Engineer: The target is a DinB family protein from Cohnella, with this sequence: MTDVISLRQQFEGWADYVRSLDSLPESDQLKAVAEGKWAVRDVIAHMWKWDIFFWEHAVRPLIEGTPLTYHSLDFNAFNENAKNECRPLFWSYLIEQTANTRDQIANAVRQFPESEYERTERDADGNPFSMKAYLEDFIHHDAHHRLQIESVLSGK
The starting binder, which serves as the first baseline, is: SILLLEAFIFYLKEELEFYKEELERVEKNYPKDEEGKEEIAFLRQKIERIEKELAEVEEKLERYEEEAKQ

This is the structural model for those sequences.
Amino acid sequence: MTDVISLRQQFEGWADYVRSLDSLPESDQLKAVAEGKWAVRDVIAHMWKWDIFFWEHAVRPLIEGTPLTYHSLDFNAFNENAKNECRPLFWSYLIEQTANTRDQIANAVRQFPESEYERTERDADGNPFSMKAYLEDFIHHDAHHRLQIESVLSGK
Amino acid sequence: SILLLEAFIFYLKEELEFYKEELERVEKNYPKDEEGKEEIAFLRQKIERIEKELAEVEEKLERYEEEAKQ
């Protein structure tokens, strides 16, 4: 089992990874991933917008002790909006915003008591949410997209 | 989080469909070409990894859904 310190370190690692991409040439920023519908920059935008969504509707409420407000949504529409909103942005701005958003969330998570990480709250639909599950699921999701990006950049 | 896992499963299924379609295209058009054979092996390996990851995420989702009933 991964302890709380390890979970926080892995979650924080996404911001460091994103910053490491700042120097990518434009051709790599625009390089198509798997299905050709997404460029590398679109994956970054996707990750940024999901961080914002979960911060507002789940993580911040959990920390503050207020009701969870996250809701089911059209995943395709959410992802398309993320791509469309972020495509006009300069790369360094997208990188900075994505990494800084993750750092701000991680800082708030660091202040959350370790004894509370497994405490489960329920959303409006009765679905469980805890700090530990949030971190584990995001770490898995981060790792998937990191592997996807690295595969494209290496040509493999 | 059930919502994140559902979104993740959605993405994985789209990736899987893409790679399966690409595998079919390469198998039909380049079955004897050495570059084609390498691409087939790459695509099959990619598909296998995604299928395993999808099963893992779906199992995790099932556990959360069981927890939600309690």

Analyst: Everything discussed here is computed, not measured: the structures are predicted, and the changes in binding come from a model that scores those predicted interfaces.

Engineer: The first design carries E6S. E6 is in the binder's helix 1, where it packs against target F75. What does the swap do?

Analyst: It is predicted to be harmless, so the baseline stays as it is. S6 still touches F75, though L12 elsewhere in the binder loses its contact with target H144. The side chain at 6 seems to need no charge, perhaps because its neighbor is an uncharged aromatic ring.

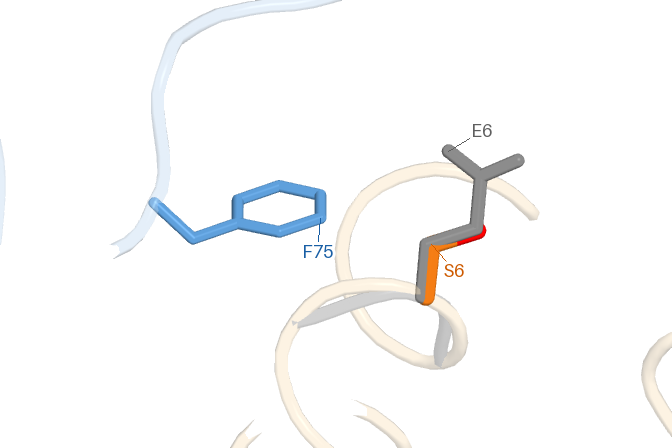
Close-up of E6S with target residue F75; the old side chain is gray, the new one orange and the target's residue blue. Throughout, dashed lines are the polar contacts of just the one model drawn; a bond that most other predictions lack is treated as absent in the text.

Engineer: Next is F10Q, also in helix 1. F10 lies against target F75 and N76. How does the design compare with the baseline?

Analyst: The predicted effect is neutral, and the baseline is unchanged. Q10 keeps F75 and forms an H-bond to N76. The binder's L3 and L4 pick up extra contacts, while L12 and F18 each lose one. A polar side chain suits a polar asparagine, which may make up for the missing ring.

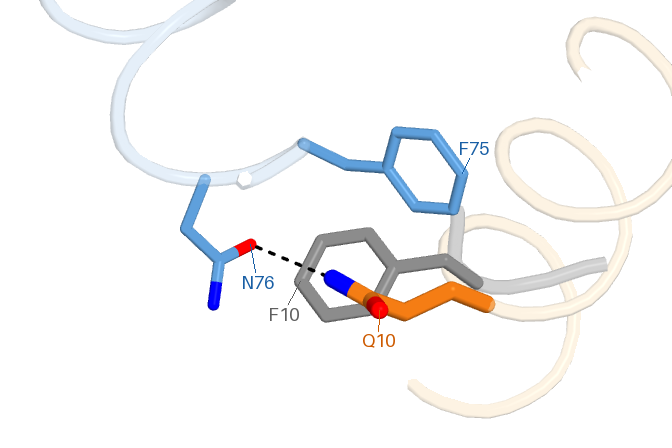
Close-up of F10Q with target residues F75 and N76.

Engineer: The next design has F8L. F8, in helix 1, packs against three target histidines: H140, H141 and H144. What happens with leucine there?

Analyst: The mutation is predicted to impair binding, so the baseline stands. L8 holds on to H144 only. L3 and L4 gain the same contacts as in the F10Q design, yet they don't rescue this one. Leucine is smaller and lacks the aromatic ring, which probably suits the histidines better.

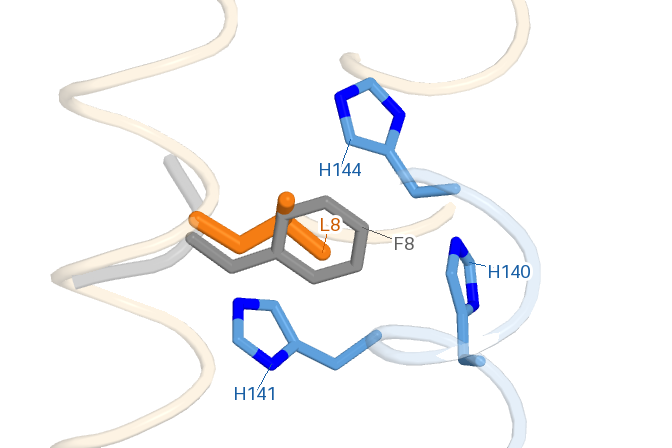
Close-up of F8L with target residues H140, H141 and H144.

Engineer: Now helix 2, with F42H. F42 packs against target K156, the last residue of the target chain. Does histidine change the picture?

Analyst: Hardly at all: the design is rated level with the baseline, which is kept. H42 makes only marginal contact with K156. The likely reading is that this spot contributes little, since the contact can fade at no predicted cost.

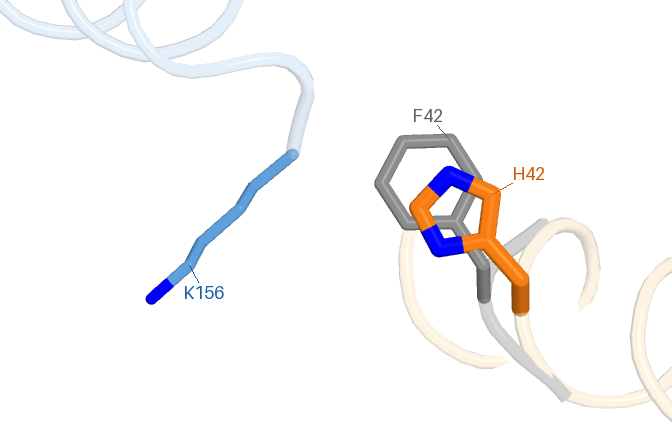
Close-up of F42H with target residue K156.

Engineer: K60M is also in helix 2. K60 forms a salt bridge with target D137. What does the model make of methionine?

Analyst: The modelled interaction gets much weaker, and the baseline is retained. M60 packs on target H140 instead. Other contacts go too, including the H-bond between the binder's E53 and H140. Methionine has no charge to offer D137, so the lost salt bridge is a plausible cause.

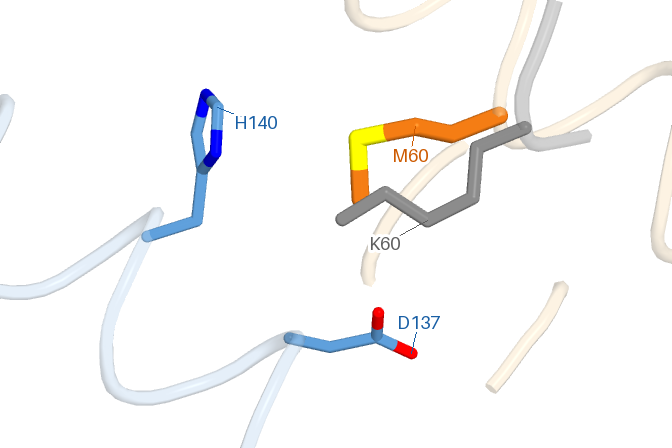
Close-up of K60M with target residues D137 and H140.

Engineer: Back in helix 1, the next mutation is A7G. A7 packs against target W50 and F75. What is the result?

Analyst: This one is predicted to be helpful, and the design with A7G becomes the new baseline. G7 is only marginally in contact with F75 and no longer packs on W50, while L3 gains target L73. Taking away even a methyl group may ease the fit beside two large rings, but the contacts alone don't prove it.

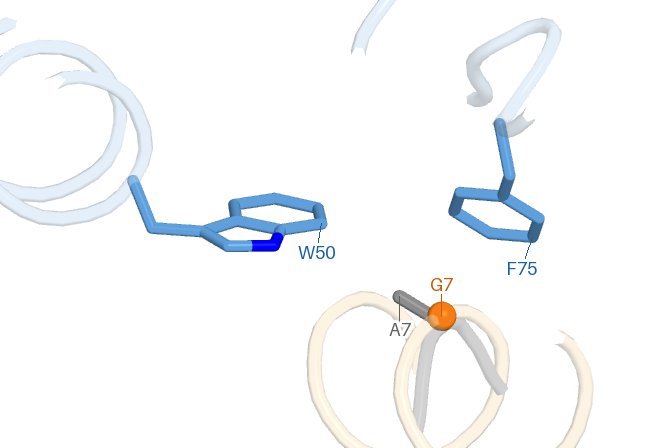
Close-up of A7G with target residues W50 and F75.

Engineer: F10Q comes up again, now on the A7G baseline. F10 still packs on target F75 and N76. Is the answer the same?

Analyst: No. This time the mutation is predicted to be harmful, and the A7G baseline stays. Q10 makes the same contacts as before, packing on F75 and H-bonding to N76. The contacts don't explain why the verdict shifts; it evidently depends on the background.

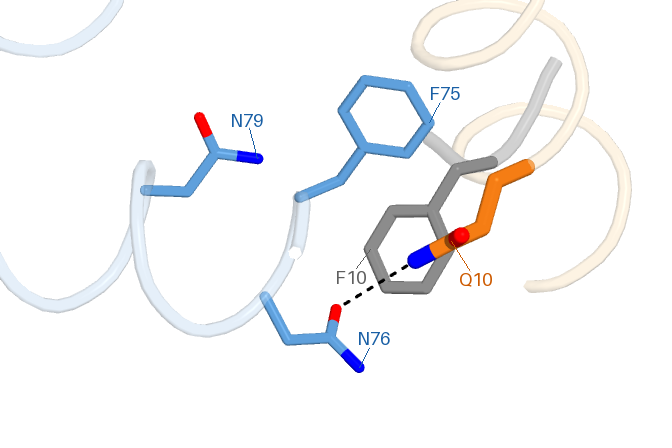
Close-up of F10Q on the A7G baseline, with target residues F75, N76 and N79.

Engineer: The same position is changed to aspartate in F10D, replacing the ring that rests on F75 and N76. How does that fare?

Analyst: Binding is predicted to be impaired, so the baseline doesn't move. D10 has little contact with F75 and none listed with N76, and L3 loses target H71. A short, charged side chain is a poor partner for an aromatic ring, which probably accounts for at least part of the drop.

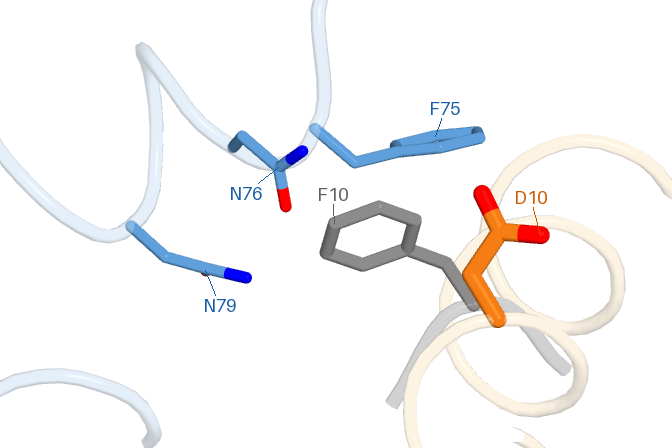
Close-up of F10D with target residues F75, N76 and N79.

Engineer: F8L also returns on the A7G baseline, where F8 again covers H140, H141 and H144. What does the model say now?

Analyst: The predicted effect is negative once more, and the baseline is kept. L8 reaches H141 and H144 here but not H140. With two backgrounds in agreement, the case for an aromatic side chain facing these histidines is firmer, though still an inference.

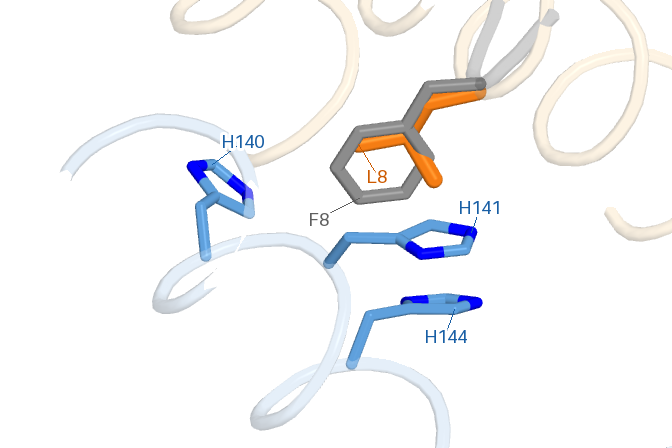
Close-up of F8L on the A7G baseline, with target residues H140, H141 and H144.

Engineer: In helix 2, E53R reverses a charge. E53 H-bonds to target H140 and H144 and packs on H144. What follows?

Analyst: Nothing much: the mutation is predicted to be harmless, and the baseline remains. R53 packs on both histidines and keeps an H-bond to H144. K60 also gains a salt bridge with target E136. Arginine is long and polar, so it can plausibly stand in for glutamate here.

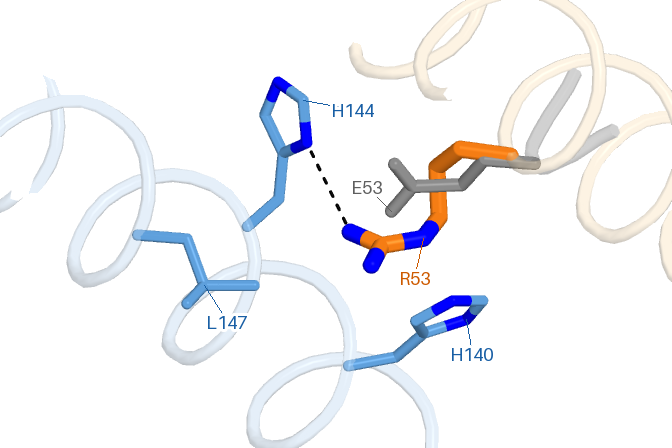
Close-up of E53R with target residues H140, H144 and L147.

Engineer: Next is Y64W, further along helix 2. Y64 packs on target A133 and D137 and H-bonds to D137. Can tryptophan replace it?

Analyst: Not without cost, by this prediction: the modelled interaction gets weaker, and the baseline stays. W64 packs on target P128 and A133, but its contacts with D137 are gone, as is the one between L3 and H71. The lost H-bond to D137 is the likeliest reason, since the larger ring doesn't make up for it.

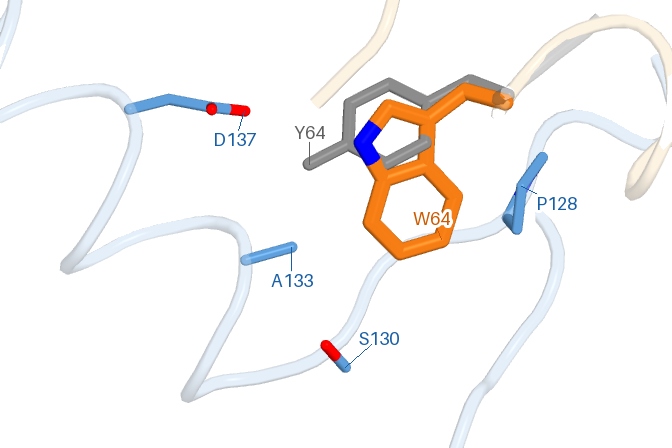
Close-up of Y64W with target residues P128, S130, A133 and D137.

Engineer: K60 is changed again, this time in K60E. The lysine's salt bridge with target D137 is what's at stake. What is the effect?

Analyst: The mutation is predicted to be harmful, and the baseline holds. E60 sits near target E136 and D137, all of them negative. S1 gains an H-bond to D137, which isn't enough. Repulsion between like charges would fit, as would the loss of the salt bridge. The contacts don't say why methionine, tried on the earlier baseline, fares worse still.

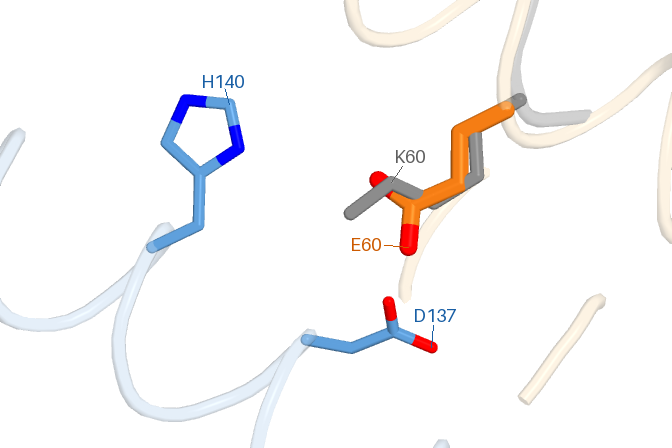
Close-up of K60E with target residues D137 and H140.

Engineer: L12S trims a helix 1 leucine that packs on target H144. How much does that matter?

Analyst: A great deal: it is predicted to impair binding severely, so the baseline is unchanged. S12 scarcely reaches H144, L3 loses H71 and F8 loses H141. The H144 contact can't be the whole story, because the harmless E6S design loses it as well. Serine is small and polar, so the binder may also be missing a greasy side chain that steadies its own fold.

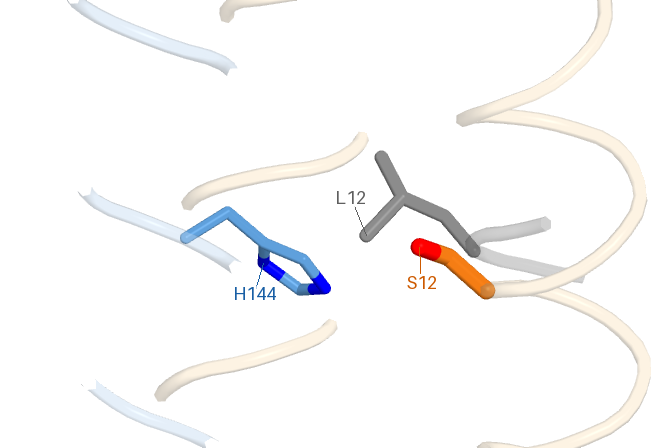
Close-up of L12S with target residue H144.

Engineer: F42R revisits the spot beside target K156, where F42 packs. Does arginine do anything there?

Analyst: The prediction is essentially flat, and the baseline carries on. R42 packs on K156 and its side chain H-bonds to that residue's backbone; K46 gains a similar H-bond. Even added contacts bring no predicted benefit, which agrees with F42H in suggesting that this edge matters little.

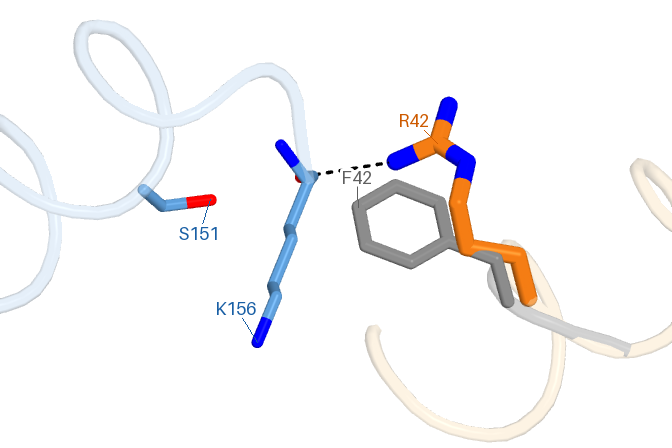
Close-up of F42R with target residues S151 and K156.

Engineer: The next design has L4F, in helix 1. L4 packs on target W50, F54, D137, F138 and H141. What does phenylalanine do?

Analyst: It is predicted to improve binding, so the baseline now carries both A7G and L4F. F4 touches the same five target residues as the leucine did. The gain therefore isn't a matter of new partners; a larger, aromatic side chain probably fills a pocket lined with W50, F54 and F138 more fully.

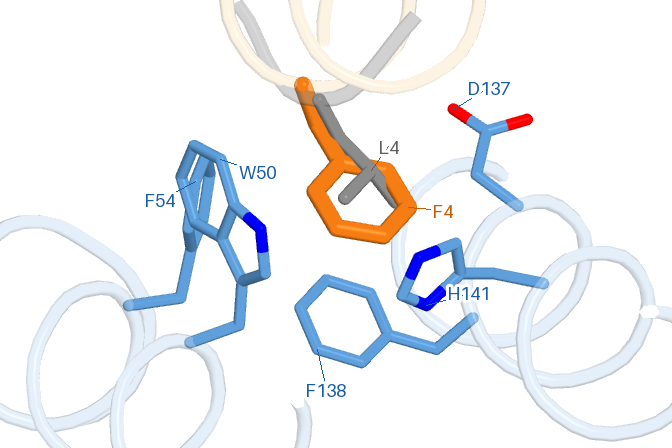
Close-up of L4F with target residues W50, F54, D137, F138 and H141.

Engineer: S1M is at the loop that starts the binder. S1 packs on target F54 and F129, and its backbone H-bonds to D137. What does the larger residue bring?

Analyst: A negative predicted effect, so the baseline is kept. M1 packs on six target residues, F54, F129, A133, Y134, D137 and F138, but the backbone H-bond to D137 is no longer there. L3, E6 and L12 each lose a contact too. More contact isn't better here, perhaps because the bulkier side chain disturbs its neighbors.

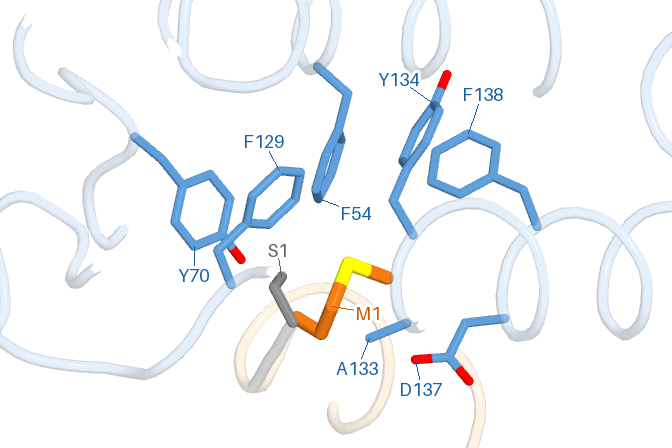
Close-up of S1M with target residues F54, Y70, F129, A133, Y134, D137 and F138.

Engineer: Near the end of helix 2 comes A68Y. A68 uses its backbone to H-bond to target R122. What changes with tyrosine?

Analyst: The mutation is predicted to be strongly harmful, and the baseline stays. Y68 packs on target G126, N127 and P128, but its backbone H-bond to R122 disappears, along with the one from E67. The ring is probably too bulky for the close backbone contact that alanine allows.

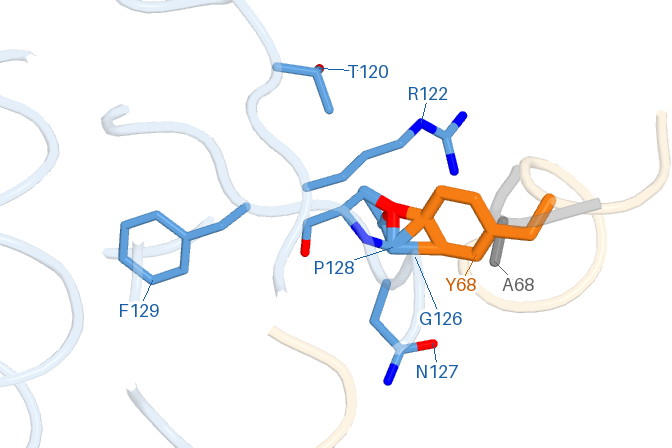
Close-up of A68Y with target residues T120, R122, G126, N127, P128 and F129.

Engineer: E56L is in helix 2 as well. E56 makes only slight contact with target H140. Is leucine any different?

Analyst: It is predicted to make no real difference, and the baseline is unchanged. L56 has no lasting contact with the target. A residue that does so little at the interface can plausibly be swapped without consequence.

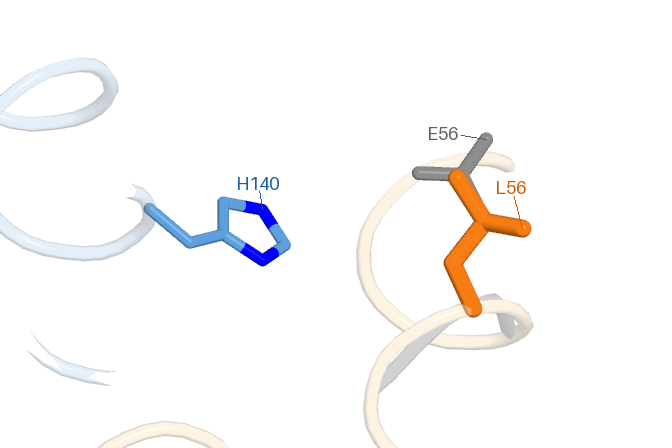
Close-up of E56L with target residue H140.

Engineer: Then there is E15Q, in helix 1. E15 H-bonds to target H144. What happens when the charge goes but the size stays?

Analyst: Binding is predicted to be impaired, so the baseline stands. Q15 still H-bonds to H144, and E67 gains an H-bond to target T120, but L12 loses H144 and F18 loses A34. Glutamate's negative charge may suit the histidine better than neutral glutamine, though the contacts leave that open.

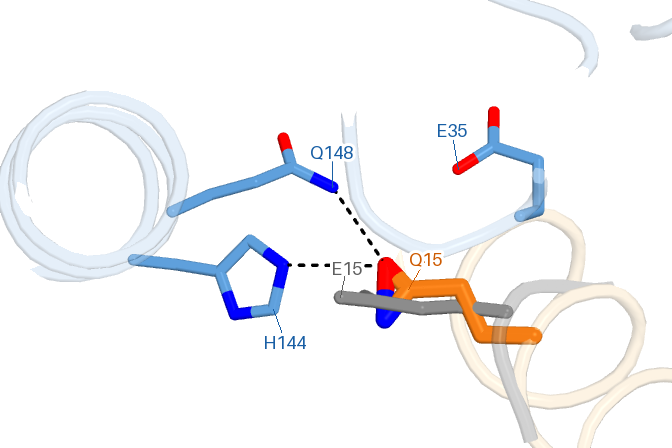
Close-up of E15Q with target residues E35, H144 and Q148.

Engineer: Which design is the best overall?

Analyst: The one with A7G and L4F, which is predicted to bind far better than the starting design. Its sequence is: SILFLEGFIFYLKEELEFYKEELERVEKNYPKDEEGKEEIAFLRQKIERIEKELAEVEEKLERYEEEAKQ

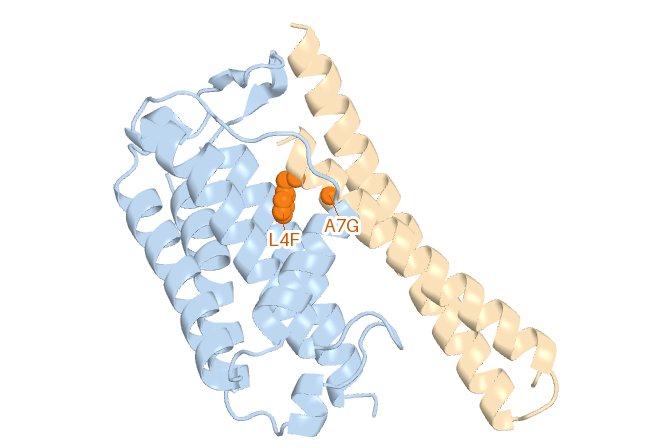
The whole final complex, with the target pale blue, the binder pale orange, and the side chains that differ from the start as orange spheres.

Engineer: So what does this target want from a binder?

Analyst: The predictions favor a helix 1 that presents aromatic side chains to the target's own rings and histidines. Position 4 does best with phenylalanine, against W50, F54 and F138. Position 8 also favors phenylalanine, facing H140, H141 and H144. At 10, phenylalanine is the safer choice beside F75 and N76: aspartate is predicted to hurt, and glutamine is tolerated only before A7G is in place. Position 7 favors glycine, close to W50 and F75, and 12 needs a greasy residue rather than serine. Glutamate is preferred at 15, near H144, for reasons that remain unclear.

Helix 2 supplies the polar partners. D137 favors a positive charge at 60 and a tyrosine at 64 that can H-bond to it. Position 68 should stay small, so that the backbone can reach R122, and position 1 also favors a small residue over methionine.

What the predictions advise against is a neutral or negative residue at 60, and bulk at 1 or 68, even when it adds contacts. Positions 6, 42, 53 and 56 tolerate the changes tried, so they are the freer places to adjust other properties. Whether any of these designs really binds remains unknown.